Target, a DUF3892 domain-containing protein from Pseudomonas: MPEYWIVKVHYADDHSRIESLLIRRHNLAEEKLVGPYMETSREFVADLIKADAAVFITTSRNADGTKWARGEVVHAVGKDFISTNRNDKTKDNLGELPEFKPR

Starting design, a 94-residue minibinder: MKELRELLNQAQNGQITLDEVKAGLVKLSKEVDDPEIKELMFDVMDYADILTDAYKELEKAGKLGKNTEQYKQNVAQYYEEQGWFIDEVKELLN

Folding the sequences together gives this model.
């Protein structure tokens, strides 16, 4: 099952919801992020999690920027929310991730 | 920060190799205190690695030499199409 690490988020203008995410593939054998940065919708991430088709994990850089640290597993909660806390039912919550501007 | 802007312009215009871009960013990132700019510089470094991996297969096939004009133009085009972070760094430097 593929594993993607979420590197940045894009919120709706009012910050009420996550609209899209910037992700990279994690290679388990090499224990590193590989391939390009990809933009995907929150709805698609939630659908893949519910379908048991992919794993999504939050990540952050170490202090000198050279490595990506494994954060928390992302769950689909409620209708189509995504959260690192399985008990959240009515909100998106991936912690503090950098924001990006969609192209 | 003039040096950073010039380095990024050279990368987007295909004037330097991916190795030169990465080496320049490693050096300049040690001189940057702004965490937002520093994060974007790290993202550009990651893109240099991504592009290097993507072009290894073309080099193996003999289709691209690392320092050819075609290689430099393909790098510039890729940064323009996939390099979200270069444009953002340049805006912050203005």
């Amino acid at each position: 099952m593929p594993e993607y690490w979420i590197v940045k988020v894009h919120y709706a203008d009012d910050h009420s919801r996550i609209e899209s995410l910037l992700i990279r593939r994690h290679n388990l054998a090499e224990e590193k992020l590989v391939g390009p940065y990809m933009e995907t919708s929150r709805e698609f991430v939630a659908d893949l999690i519910k379908a048991d088709a992919a794993v999504f994990i939050t990540t952050s850089r170490n202090a000198d920027g050279t490595k990506w640290a494994r954060g928390e597993v992302v769950h689909a909660v409620g209708k189509d929310f995504i959260s690192t806390n399985r008990n959240d039912k009515t909100k998106d919550n991936l912690g503090e991730l950098p924001e990006f501007k969609p192209r | 920060m003039k040096e950073l802007r010039e380095l990024l312009n050279q990368a987007q215009n295909g004037q330097i190799t991916l190795d030169e871009v990465k080496a320049g960013l490693v050096k300049l990132s040690k001189e940057v205190d702004d965490p937002e700019i520093k994060e974007l510089m790290f993202d550009v470094m990651d893109y240099a690695d991504i592009l290097t991996d993507a072009y290894k297969e073309l080099e193996k096939a003999g289709k691209l030499g690392k320092n050819t004009e075609q290689y430099k133009q393909n790098v510039a085009q890729y940064y323009e199409e996939q390099g979200w972070f270069i444009d953002e760094v340049k805006e912050l430097l203005n």

The site spans several target strands and loops, where the basic side chains of K8, R24, R61 and R103 lie alongside the rings of P36, Y37 and W68. The binder meets it mainly through helix 3. Binder E39, D43 and D46 form salt bridges with target R61, and D43 also pairs with target K8. Binder F42 rests against target R61, D64 and G65, while binder Y47 and I50 cover the region around target Y37. From helix 4, binder E80, W84 and F85 between them reach target K8, L22, Y37 and R103.

All structures and effects described here come from computation, with no experimental measurement. Each design makes one substitution in the current lead, which at first is the starting design.

For E31Q, the model expects binding to hold. Binder position 31 is on helix 2, and neither the glutamate nor the glutamine makes a lasting contact with the target. Removing this charge seems to matter little, and the substitution is not kept.

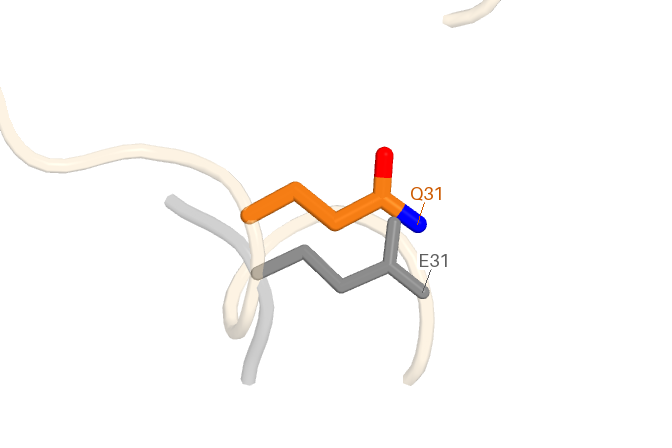
E31Q, with the old side chain in gray and the new one in orange; target residues, blue in these close-ups, are too distant to be drawn here. Here and below, any dashes link polar atoms that lie close in one sampled model; the text follows the consensus of the predictions, so the two can differ.

With I50N, the modelled complex seems more loosely bound, so I50 stays. This helix 3 isoleucine lies against target R24, G35, P36 and Y37. Asparagine is similar in size but polar, and probably covers that surface less well. The variant cannot be placed reliably on the target, so its own contacts are unknown.

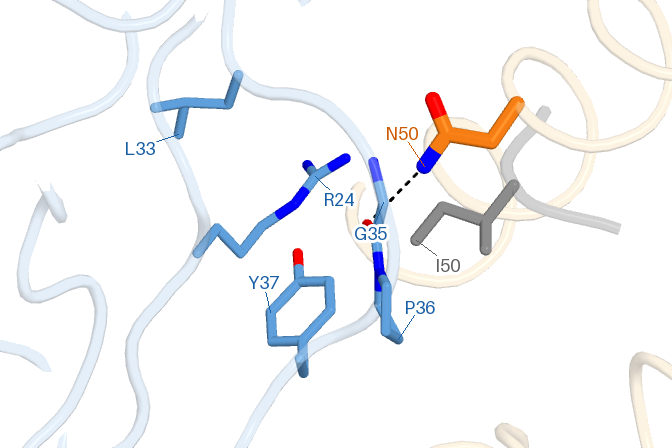
I50N beside target R24, L33, G35, P36 and Y37.

The Q82E variant of the binder is predicted to keep its affinity. On helix 4, both glutamine and glutamate only graze target R103, so the new charge finds no firm partner. A salt bridge appears elsewhere, between binder D53 and target K32, without an overall gain. The current lead is unchanged.

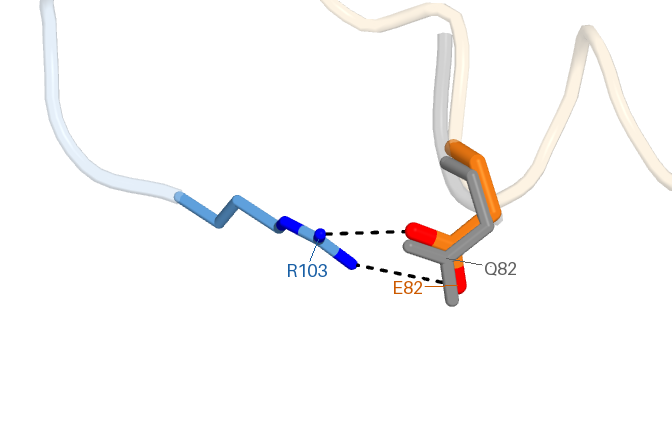
Q82E near target R103.

F42I is evaluated next, and the result is a far looser predicted binder than the current lead. The phenylalanine on helix 3 lies against target R61 and the loop residues D64 and G65, whereas the isoleucine variant has no dependable binding position. A flat ring plausibly fits against an arginine and a stretch of backbone better than a branched aliphatic group does. F42 is retained.

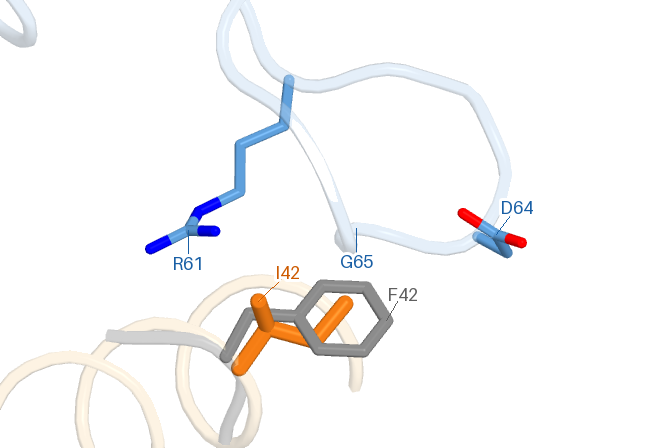
F42I with target R61, D64 and G65.

With G83A in place, the binder appears in the model to match the current lead. The glycine on helix 4 brushes target R103, and the alanine has no persistent target partner. The binder shifts, and its E39 gains a salt bridge to target K8. Meanwhile, binder D43 and D46 lose their hydrogen bonds to target Y37 and W68, respectively, and binder W84 leaves target L22. These changes may offset one another, and G83A is not carried forward.

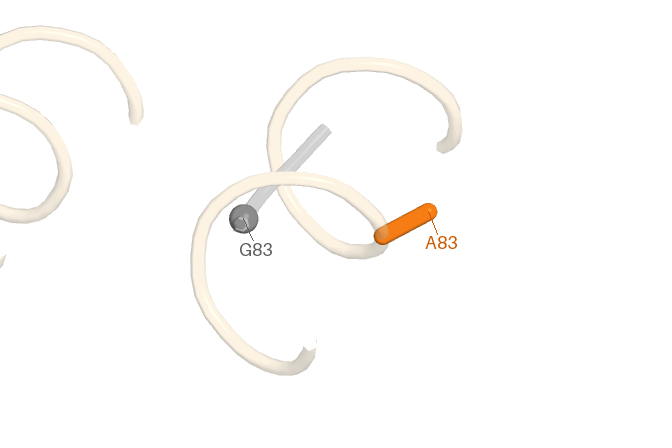
G83A, with the old binder overlaid on the new pose and no target residue near enough to draw.

The L40I variant shows poorer predicted binding and is dropped. Binder L40, on helix 3, has only a glancing contact with target K8, yet the variant's placement becomes uncertain. That contact does not explain the loss. One possibility is that a β-branched residue disturbs the helix next to binder E39 and D43.

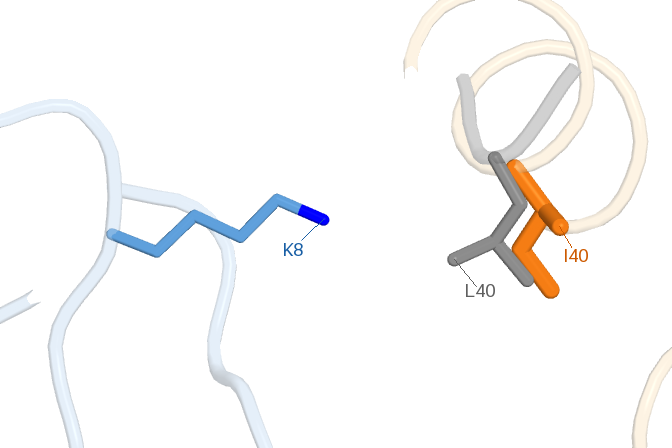
L40I near target K8.

For D46F, the model expects binding to fall sharply. Binder D46 sits centrally on the contact face of helix 3, where it pairs with target R61, hydrogen-bonds to target Y37 and W68, and leans against Y37. Phenylalanine can supply neither the charge nor the hydrogen bonds, and it needs more room, which may be why no convincing complex emerges. D46 stays.

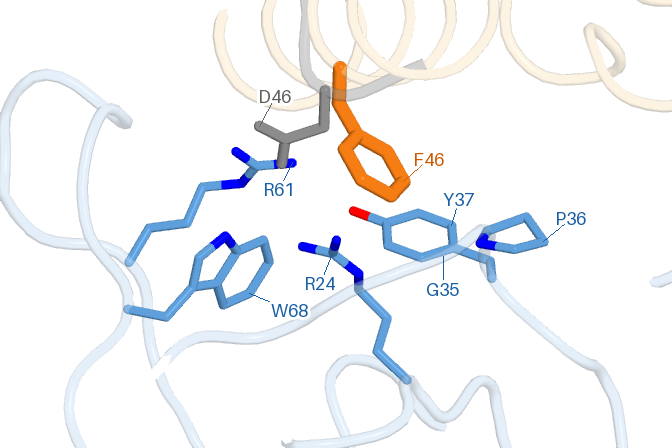
D46F among target R24, G35, P36, Y37, R61 and W68.

With Q82D, the computed complex seems more loosely bound, and Q82 is kept. The glutamine only skims target R103, and the aspartate variant cannot be positioned with confidence. Since glutamate is tolerated here, negative charge alone is an unlikely cause. Aspartate's shorter reach or weaker preference for helices could be responsible.

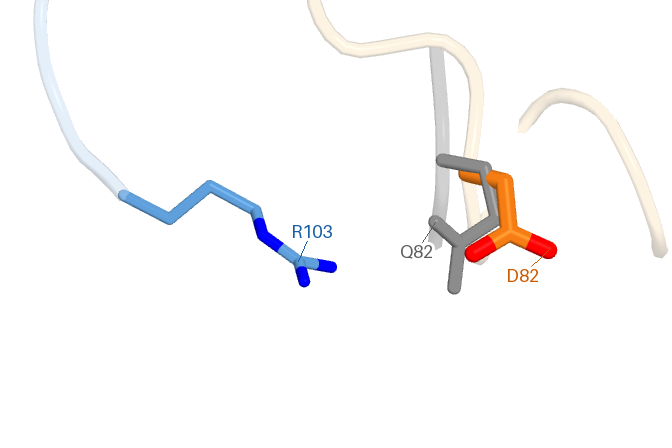
Q82D near target R103.

The F42E variant is predicted to lose much of its affinity and is set aside. An acid might look like a natural partner for target R61, but it replaces the ring that covers target R61, D64 and G65, and the model finds no trustworthy arrangement. Loss of the flat surface is a likely cause, perhaps compounded by repulsion from target D64.

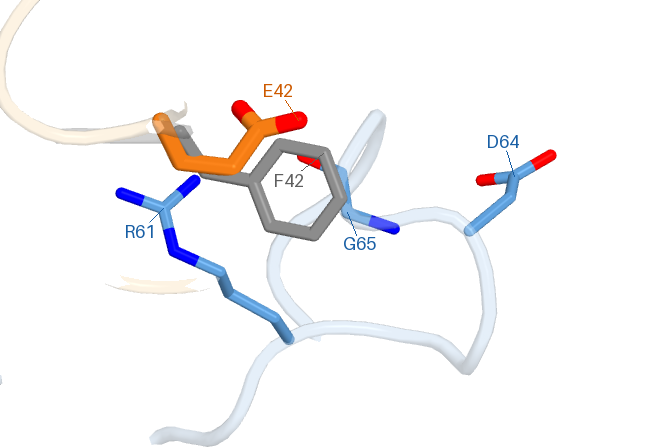
F42E overlaid on the earlier design's pose, with target R61, D64 and G65.

When F42D is evaluated, the result is a far looser binder than the current lead, according to the model. Aspartate offers even less surface than glutamate to target R61, D64 and G65, and the binding position is again unresolved. Together with F42I and F42E, this suggests that neither hydrophobicity nor negative charge makes up for the ring. F42 remains.

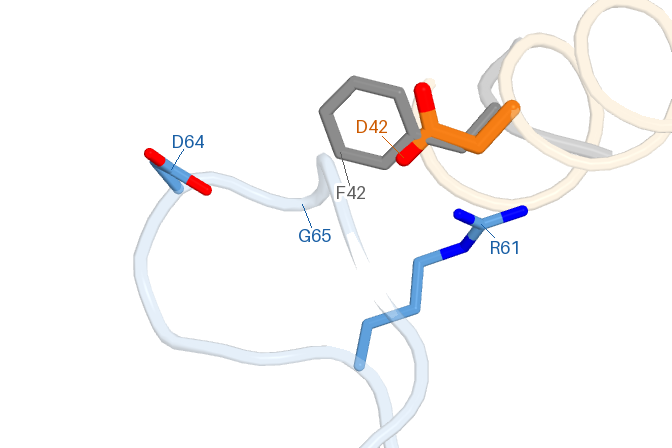
F42D with target R61, D64 and G65.

With A23K in place, the binder is expected to match the current lead. Neither side chain at this helix 2 position engages the target consistently. Elsewhere, binder Y78 meets target P36 and binder E80 forms a salt bridge with target R103, while binder F85 loses touch with target K8. These indirect changes bring no net benefit, and A23K is not adopted.

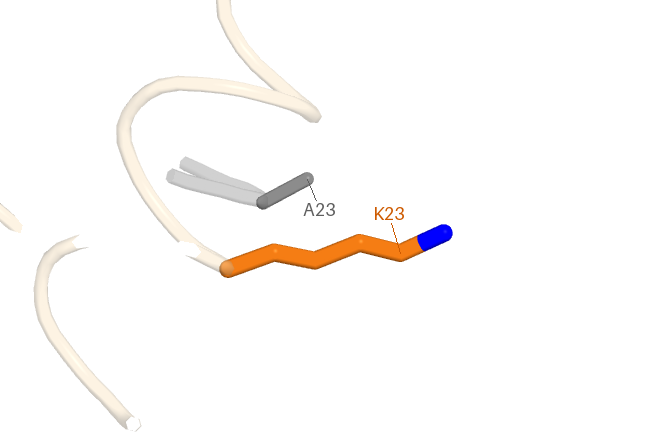
A23K, with no target residue within drawing distance.

The D46Y variant shows much poorer computed binding and is discarded. Tyrosine has a hydroxyl that can hydrogen-bond, but the variant still lacks a reliable fit. As with D46F, a bulky neutral ring seems a poor replacement for a compact carboxylate that serves target Y37, R61 and W68 at once.

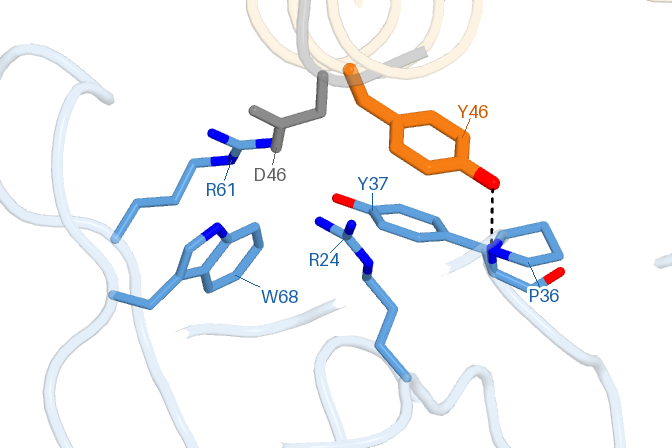
D46Y among target R24, P36, Y37, R61 and W68.

For E39K, the model expects binding to drop steeply. Binder E39, on helix 3, forms a salt bridge with target R61, and reversing its charge leaves the complex poorly defined. A lysine here would probably be repelled by target R61 and the nearby K8. The current lead keeps E39.

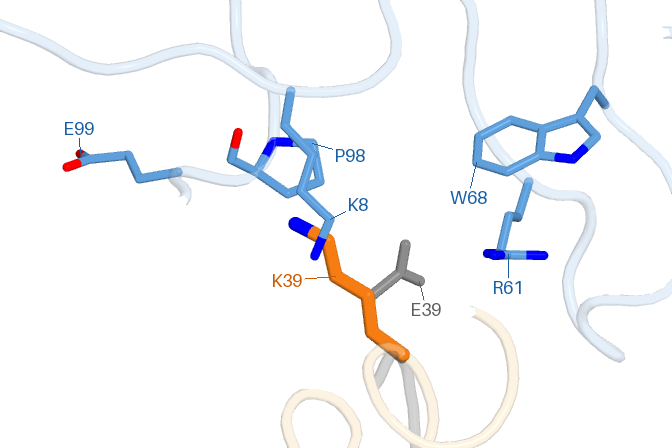
E39K overlaid on the earlier design's pose, with target K8, R61, W68, P98 and E99.

With Y79R, the modelled complex seems far more tightly bound, and this design becomes the current lead. Neither tyrosine nor arginine at this helix 4 position holds a contact with the target, but the binder shifts on the site. Binder Y47 now lies against target P36 and hydrogen-bonds to the backbone of target Y37, and binder D53 pairs with target K32. In exchange, binder D46 loses its hydrogen bond to target W68, binder I50 leaves target Y37, and binder W84 leaves target L22. The benefit appears to be indirect, perhaps from a better seating of helix 3, though the contacts do not show how the arginine brings this about.

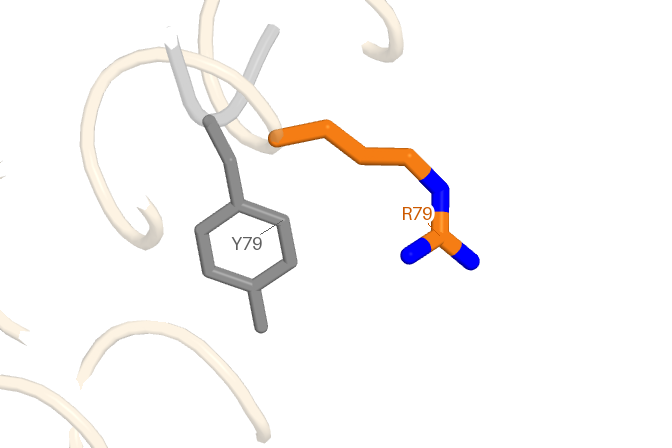
Y79R, with no target residue close enough to show.

The F42H variant of the new lead is predicted to keep its affinity. Histidine preserves the packing against target R61 and G65 and adds hydrogen bonds to the backbone of target D64 and G65. Elsewhere, binder I50 regains target Y37, and the bridge from binder D53 to target K32 is lost. The result supports the idea that position 42 needs a flat ring, which can be polar, although the other replacements were made without Y79R. With no clear gain, F42 stays.

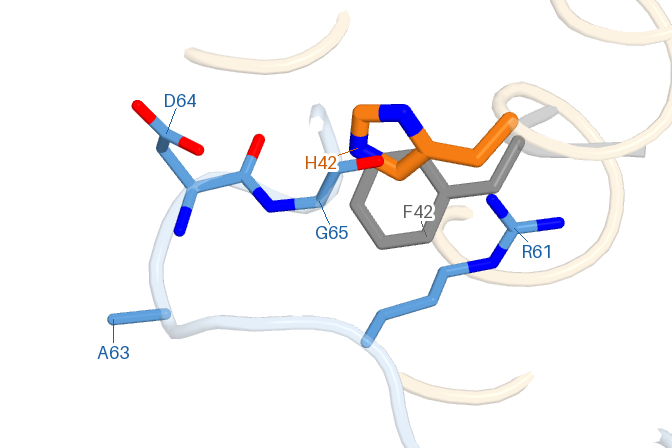
F42H with target R61, A63, D64 and G65.

F85Y is evaluated next, and the result is a tighter predicted binder than the current lead. Both rings sit against target Y37 from helix 4, and the added hydroxyl has no evident hydrogen-bond partner on the target. The new contact is elsewhere, with binder E39 settling against target K8, so the gain is only partly explained. This design, carrying Y79R and F85Y, becomes the current lead.

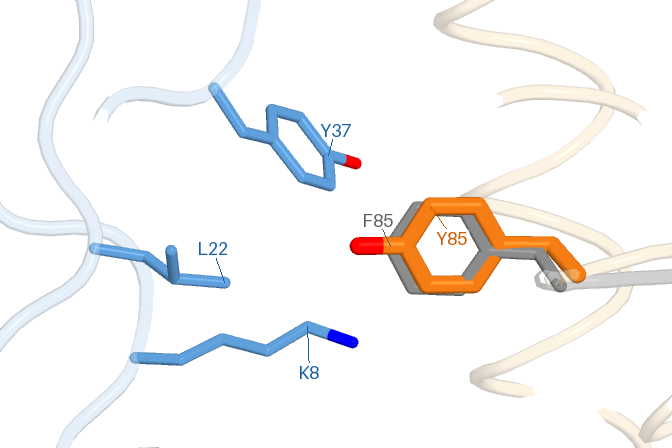
F85Y beside target K8, L22 and Y37.

With D53A in place, the binder is predicted to fall far short of the current lead. Binder D53, on helix 3, forms a salt bridge with target K32. Alanine cannot do so and merely brushes target E30, with the binder now in a different orientation. The aspartate may help set how the helix sits, and it is retained. The bridge alone is probably not the whole explanation, since it appears with Q82E and disappears with F42H with little overall effect.

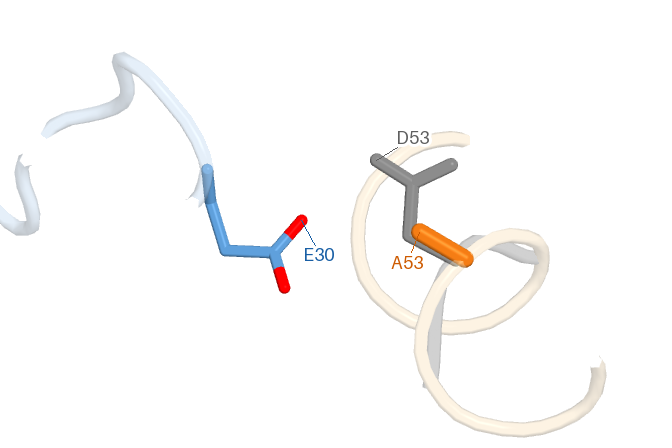
D53A near target E30, with the old binder overlaid on the new pose.

The D43E variant shows poorer binding in the model, so D43 stays. The aspartate on helix 3 bridges target K8 and R61 and hydrogen-bonds to target Y37. Glutamate keeps the K8 bridge and still touches Y37, but gives up the R61 bridge and the hydrogen bond. Binder E39, D46 and I50 also lose their packing against target P98, W68 and P36, respectively. Because the charge is the same, the extra methylene probably puts the carboxylate out of position.

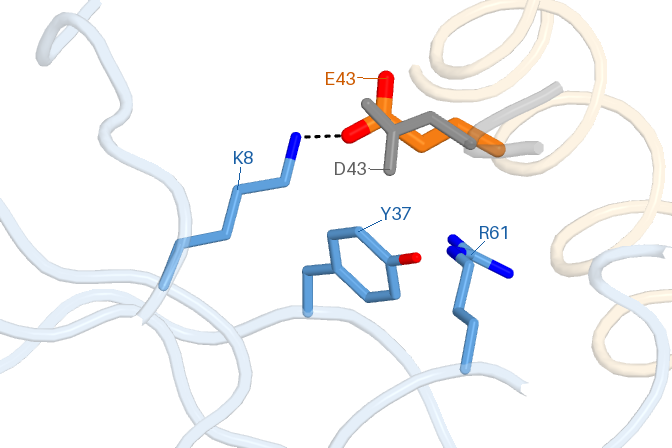
D43E with target K8, Y37 and R61.

For G14K, the model expects binding to stay about the same. Position 14 lies in a binder loop, where neither glycine nor lysine has a regular partner on the target. The added charge seems to contribute little, and it is not kept.

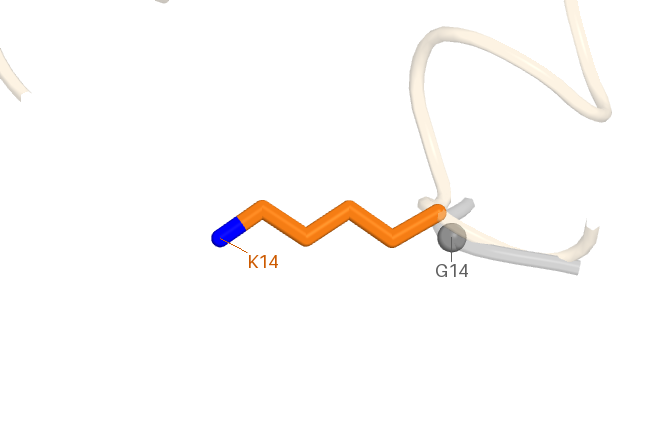
G14K, with no target residue near enough to appear.

The best design overall carries Y79R and F85Y and is predicted to bind far better than the starting design, with a confidently modelled interface. Its sequence is: MKELRELLNQAQNGQITLDEVKAGLVKLSKEVDDPEIKELMFDVMDYADILTDAYKELEKAGKLGKNTEQYKQNVAQYREEQGWYIDEVKELLN

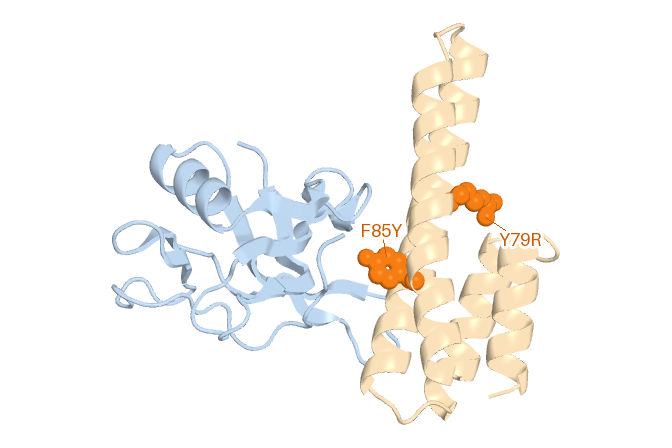
The whole final complex, with the target in pale blue, the binder in pale orange, and the side chains from Y79R and F85Y as orange spheres.

The predictions favor a binder that presents an acidic helix to this target's basic side chains. Binder E39 and D43 pair with target K8 and R61, binder D46 with target R61, and binder D53 with target K32. Size appears to matter along with charge, with compact aspartates at 43 and 46 also hydrogen-bonding to target Y37.

Around these acids, the model prefers a flat ring at binder position 42, either phenylalanine or histidine, against target R61 and the D64–G65 loop. Binder Y47 and a hydrophobic residue at 50 cover the target's G35–Y37 stretch. On helix 4, binder Y78, W84 and Y85 meet target P36, R103 and Y37, respectively. Tyrosine is favored over phenylalanine at 85, and arginine over tyrosine at 79, even without a direct contact there.

The predictions disfavor a positive charge at binder position 39, isoleucine or an acid at 42, a longer acid at 43, bulky rings at 46, asparagine at 50 and alanine at 53. They also caution against seemingly mild helix substitutions at the edge of the interface, such as L40I and Q82D, while the charge changes tried at binder positions 14, 23 and 31 make little predicted difference.